# Side-chain choices for a nanobody against a DUF2849 protein

This site on a DUF2849 domain-containing protein from Hyphomicrobiales mixes small hydrophobic side chains with charged residues and exposed loop backbone. A binder has to cover the nonpolar surface while giving hydrogen-bond partners to the polar groups it shields from water.

Target sequence: MVVKVLTANRLIDGQAVWLGADGSWQETIDGALVARHVEAVEALEDAGKVAAKANLVVDVNVIDVEEREEGLYPIRLRERIRLSGPTIVTFGDLPLEKPELKRAS

Starting nanobody (VHH) sequence: EVQLVESGGGLVQPGGSLRLSCAASGFPISTRSMSWVRQAPGKGLEWIGTILLNGQPLYNPSLKSLVTISRDNSKNTLYLQMNSLRAEDTATYYCAAAREGHNSYDFYEDDYWGQGTTVTVSS

Predicted starting complex, target first:
Amino acid sequence: MVVKVLTANRLIDGQAVWLGADGSWQETIDGALVARHVEAVEALEDAGKVAAKANLVVDVNVIDVEEREEGLYPIRLRERIRLSGPTIVTFGDLPLEKPELKRAS
Amino acid sequence: EVQLVESGGGLVQPGGSLRLSCAASGFPISTRSMSWVRQAPGKGLEWIGTILLNGQPLYNPSLKSLVTISRDNSKNTLYLQMNSLRAEDTATYYCAAAREGHNSYDFYEDDYWGQGTTVTVSS
């Protein structure tokens, strides 16, 4: 199931962080708050604005993740890369469309 | 054994105020995020707000000015204060607690739920 979480970069060191269920910014996506309904997503966005205004974080984003047995899995590749810490992100070609091939029997 | 019991519902006039309680047993309420959710007759569930582990509440933006969520860890009780009540606030009000391992910000259908307490706003 696709749900939303709030991510940002910590101002003091640039570390990728996720807003946790304990109300703190965490360095792993594990334990991140999950918003399932539109009103909760709006509340996440408001919390992000407050934290940015307080100079705690920058580059605040609400991102799509899948709830999986092994944990939260960001749908976008760049967000998966961020799980392992700050990097210089180099984008390769992303499929804009995946053609459907007809099978021969 | 996790149990949640809501109380404090009843008949109230428009413009009135009401405080609902959710008494929890089987776990310390400080160890789980807890939510208030309501269901008006014939409608779906509406998230009101969630109190996080650190005690910070987050609210449905459309209800934020009308409600206050708080807890008293020594009484193991969650509260919902509602003000300026209107007929459309007539609903059954539930508290819900996240299951272990769930990062529930709003609610899941398989969370722990109380039986609900009914609020009727009628002139």

All structures and binding effects described here come from computation, not experiment. Residues are numbered sequentially along each chain, without an antibody scheme.

In the starting model, the binder's CDR2 meets target D22 and L33, CDR3 follows the target loop from G31 to H37, and framework residues rest against the target helix around E39 to A43. Each mutant is built on and compared with the baseline, the best design so far. All changes are in the binder.

1. S33→L gives much higher predicted affinity. The CDR1 serine has no steady contact, whereas leucine reaches target A21 and L33, probably covering nonpolar surface that serine leaves open. Binder N103 also gains contact with target A21 and a hydrogen bond to the target G31 backbone, while binder F107 loses its bond to target R36. This mutant becomes the baseline.

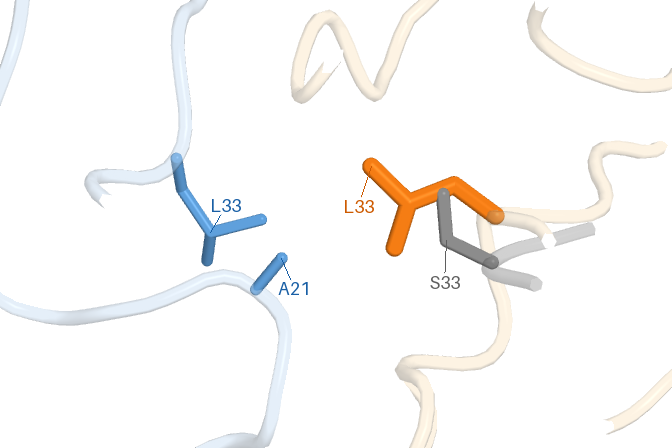
S33→L beside target A21 and L33, with the old side chain gray, the new one orange and target residues blue. The close-ups each come from a single predicted structure, whose polar contacts are dashed; the description keeps to bonds found in a majority of the models.

2. N103→W leaves predicted affinity about the same, so the baseline stays. In CDR3, tryptophan keeps the contacts with target A21 and G31 and the main-chain hydrogen bond with V34, but loses asparagine's bonds to the target backbone at G31 and A32. Its broad ring may make up for them.

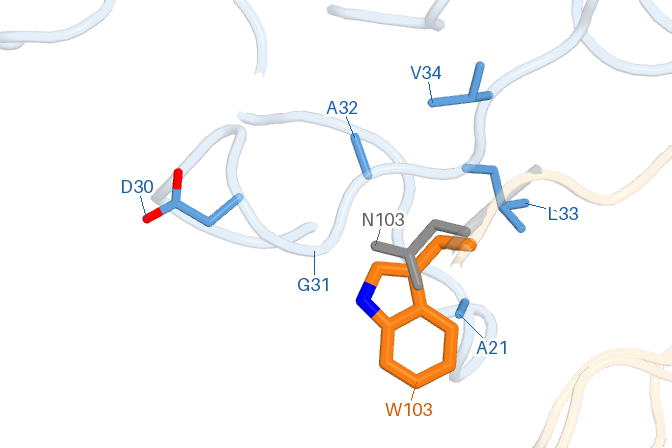
N103→W with target A21 and the loop from D30 to V34.

3. L58→D is strongly disfavored by the calculation. This CDR2 leucine only grazes target L33, and aspartate has no steady partner. The pose shifts, binder N103 loses its bonds to the target G31 and A32 backbone, and binder Y105 stops packing against target V34. A charge beside nonpolar surface may unsettle contacts well beyond its own.

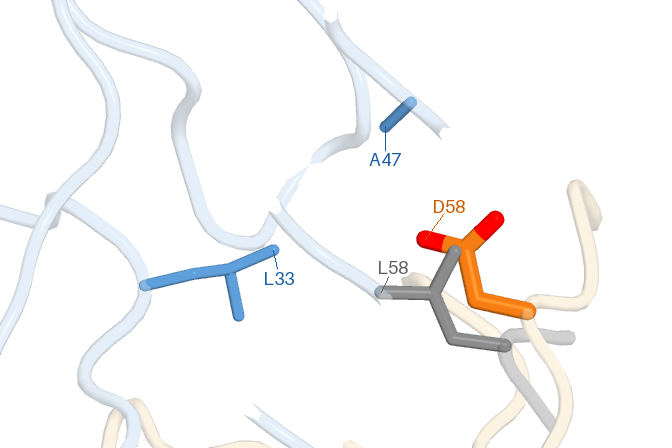
L58→D with target L33 and A47.

4. H102→S is favored by the calculation and joins S33→L in the baseline. Neither histidine nor serine touches the target steadily from this CDR3 position, so the contacts do not explain the gain.

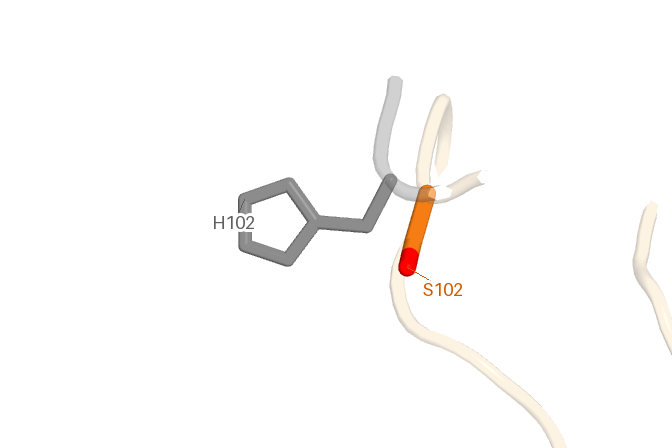
H102→S, with no target residue near enough to draw.

5. With N54→S, predicted affinity is lower. Serine preserves this CDR2 position's hydrogen bond to the backbone of target D22, but loses asparagine's packing against that residue. The hydrogen bond alone seems to be only part of what asparagine provides.

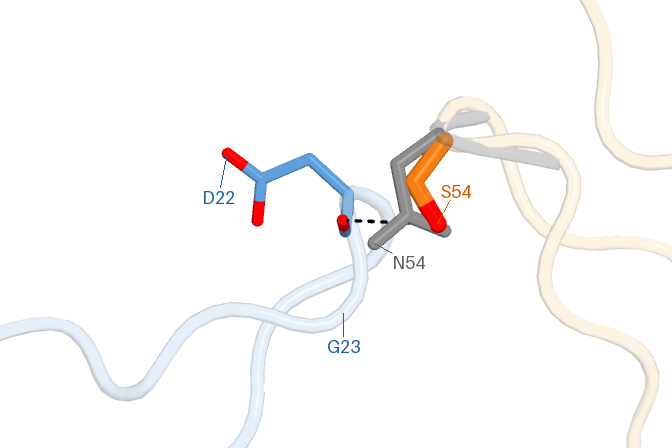
N54→S with target D22 and G23.

6. Y108→P makes little difference to predicted affinity and is not kept. The CDR3 tyrosine lies against target R36, which proline hardly reaches. Binder S104 gains a hydrogen bond to that arginine, possibly offsetting the loss of the ring.

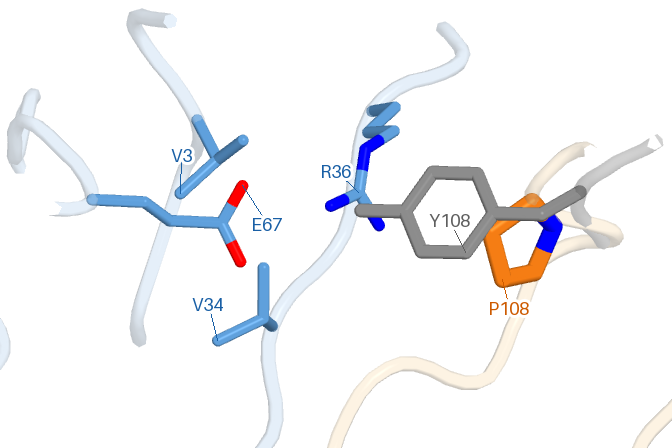
Y108→P with target V3, V34, R36 and E67.

7. L52→V lowers predicted affinity. Both side chains meet target L33 from CDR2, but with valine, binder L33 loses its contact with target A21. The smaller residue may fill this hydrophobic junction less completely.

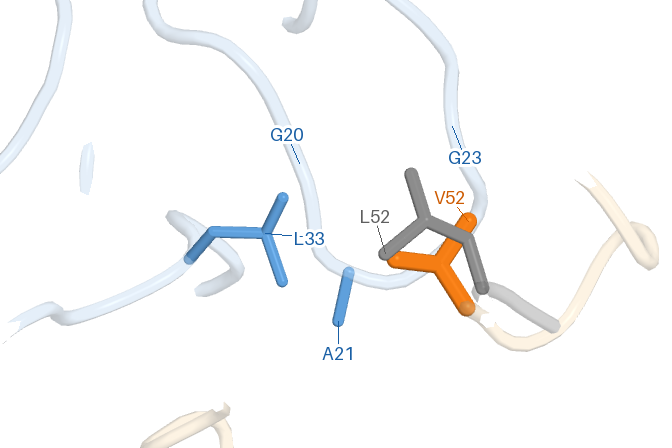
L52→V with target G20, A21, G23 and L33.

8. For L52→I, predicted affinity is essentially unchanged, and leucine stays. Isoleucine still meets target L33, although binder L33 and L53 lose their packing against target A21 and D22, respectively, and binder N103 loses a bond to the target D30 backbone. Since the A21 contact goes here too, its loss is unlikely to explain valine's result alone. Isoleucine's leucine-like volume may be the difference.

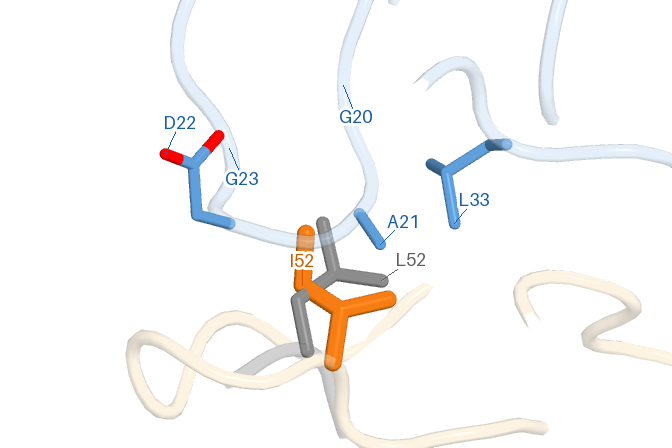
L52→I with target G20 to G23 and L33.

9. D106→G is neither favored nor disfavored by the calculation, and the baseline stands. The CDR3 aspartate touches target A35, H37 and A40, and hydrogen-bonds to the H37 side chain and the R36 and H37 backbone. Glycine merely brushes target H37, and binder N103 also loses contacts along target D30 to A32. A new bond from binder S104 to target R36 may help, but the contacts do not fully explain this tolerance.

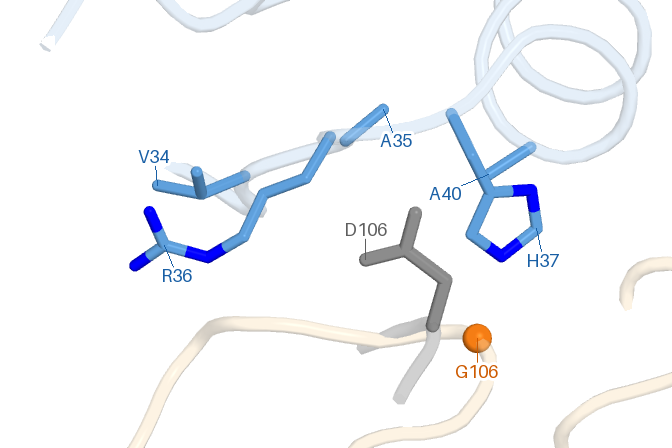
D106→G with target V34 to H37 and A40.

10. The calculation disfavors Y59→W. Either ring at this CDR2 position makes only glancing contact with target A43, so the contacts offer no clear cause.

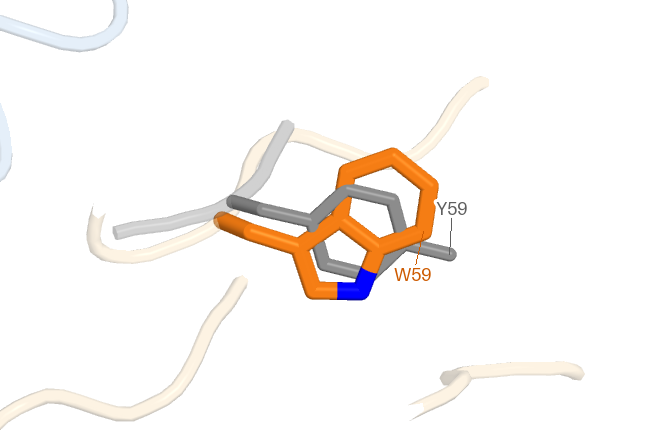
Y59→W, with no target residue close enough to show.

11. L52→F brings much lower predicted affinity. Phenylalanine keeps the contact with target L33 and extends to target G23. Binder L58 and P61 now rest on target A43, and binder S104 bonds to target R36. More contact need not mean a better fit: the ring is probably too bulky for a space that suits leucine or isoleucine.

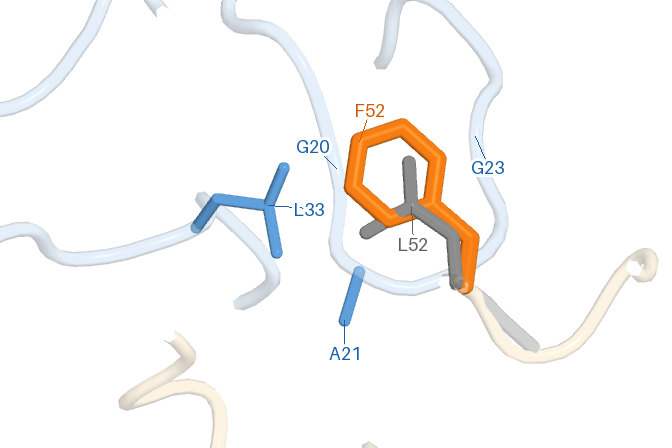
L52→F with target G20, A21, G23 and L33.

12. Predicted affinity is lower with L58→Y. Leucine lightly touches target L33, A43 and A47, while tyrosine settles against target L19, L33 and A47, and binder Y105 gains a bond to the target L44 backbone. These gains do not explain the decline. Taken with the aspartate mutant, it suggests that polar groups are costly here.

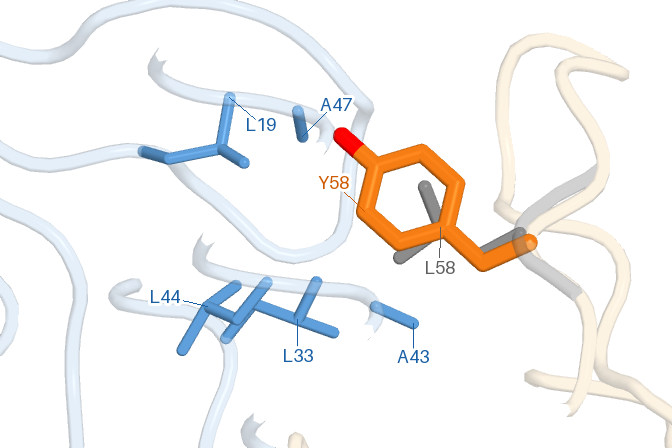
L58→Y with target L19, L33, A43, L44 and A47.

13. N103→M is disfavored by the calculation. The main-chain bond with target V34 survives, but methionine loses asparagine's packing against target A21, G31 and A32 and its bonds to the D30 and A32 backbone. Tryptophan keeps some of that packing, which may be why it is tolerated and methionine is not.

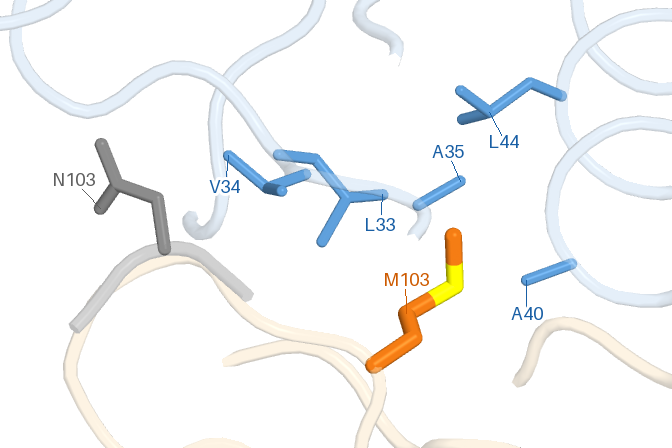
N103→M, with the old binder laid onto the new pose, near target L33, V34, A35, A40 and L44.

14. N54→T sharply lowers predicted affinity. Threonine still touches target D22 but no longer bonds to its backbone, and binder L53 loses contact with the same residue. New contacts from binder S104 to target R36 and binder Y108 to target M1 do not compensate. Serine keeps the D22 bond and costs less, suggesting that this bond matters.

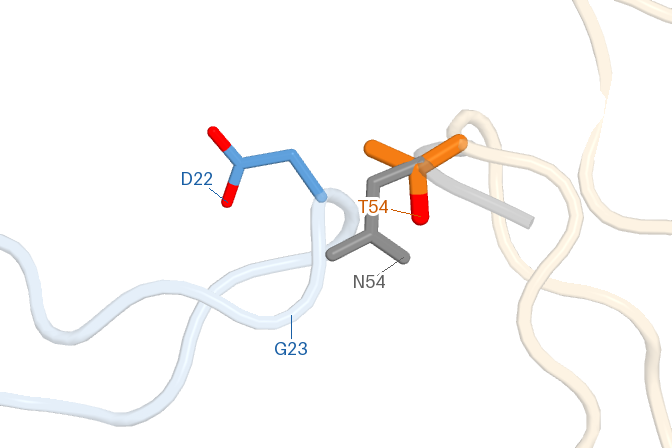
N54→T with target D22 and G23.

15. S104→M holds predicted affinity about level and is not carried forward. Methionine turns this CDR3 serine's faint contacts with target V34 and E67 into firmer packing, and binder E109 gains a salt bridge with target R36. The added contacts bring no evident net benefit.

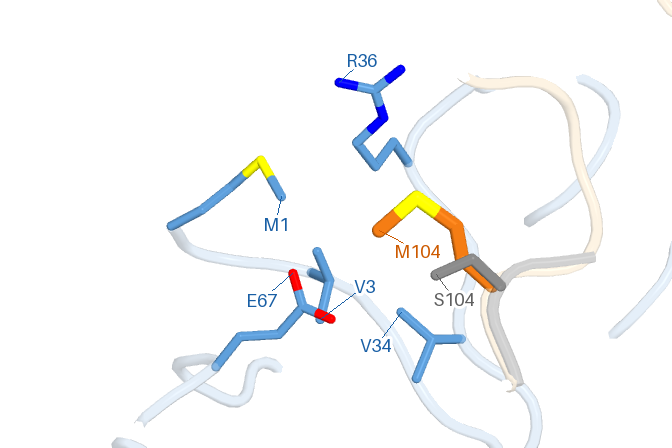
S104→M with target M1, V3, V34, R36 and E67.

16. L33→I results in lower predicted affinity. The binder's isoleucine keeps contact with target A21 but loses target L33. Volume is unchanged, so shape is the likely cause: branching next to the backbone may limit its reach across the patch.

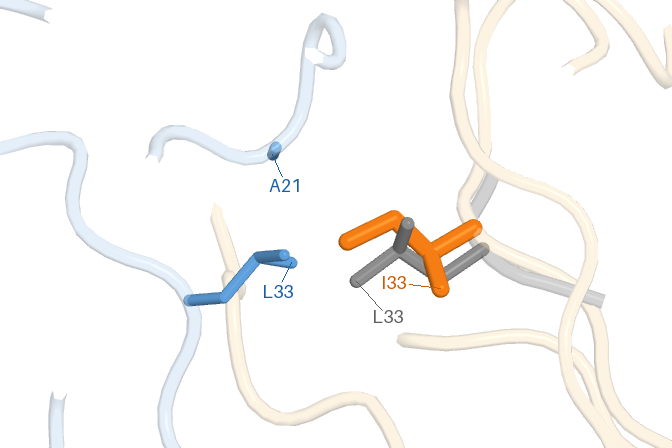
Binder L33→I with target A21 and L33.

17. With Y105→M, predicted affinity is higher, and the change enters the baseline. Methionine keeps this CDR3 position's contacts with target L33, A40 and L44 and the main-chain bond with V34. It gives up tyrosine's packing against target V34 and A35 and its bond to the A40 backbone. Binder W47 gains contact with target H37, while binder N103 loses contacts along target D30 to A32. A flexible nonpolar chain may fit between loop and helix more easily than a rigid ring.

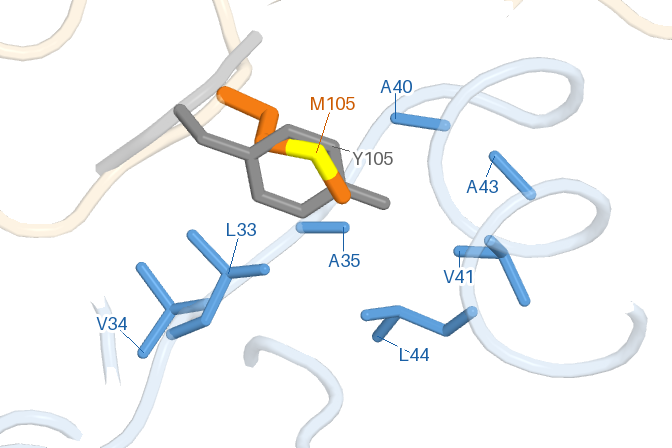
Y105→M with target L33 to A35, A40, V41, A43 and L44.

The best design is S33→L + H102→S + Y105→M. Its predicted affinity is much higher than that of the start, and its interface is modelled with confidence.

Final sequence: EVQLVESGGGLVQPGGSLRLSCAASGFPISTRLMSWVRQAPGKGLEWIGTILLNGQPLYNPSLKSLVTISRDNSKNTLYLQMNSLRAEDTATYYCAAAREGSNSMDFYEDDYWGQGTTVTVSS

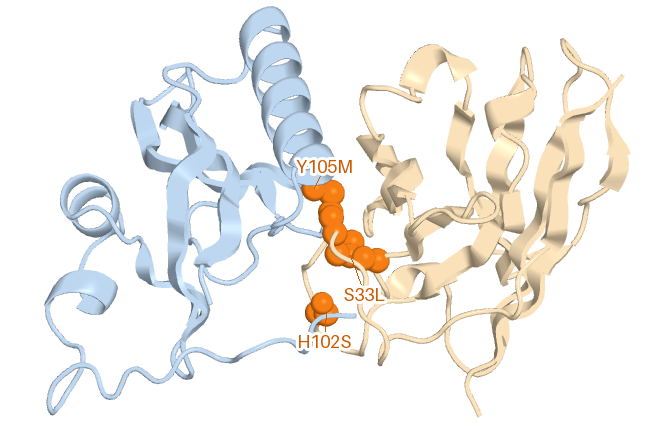
The final complex, with the target pale blue, the binder pale orange and side chains that differ from the start as orange spheres.

The predictions favor well-fitted, non-aromatic hydrophobic side chains around target A21, L33, A40 and L44. On the binder, that means leucine at 33 and 58, leucine or isoleucine at 52, and methionine at 105. Against the target's loop backbone, they favor asparagine at binder 54, which both packs against and bonds to target D22, and asparagine or tryptophan at binder 103. Serine is preferred to histidine at binder 102, despite making no steady contact.

Binder W47, N60 and P61 cover the target helix, but their preferences are untested. Binder positions 104, 106 and 108 each tolerate a very different residue. The calculations argue against shrinking or enlarging binder 52, and against isoleucine at 33, serine or threonine at 54, aspartate or tyrosine at 58, tryptophan at 59 and methionine at 103. On this surface, side-chain size and shape appear to be a better guide to predicted affinity than the sheer extent of contact.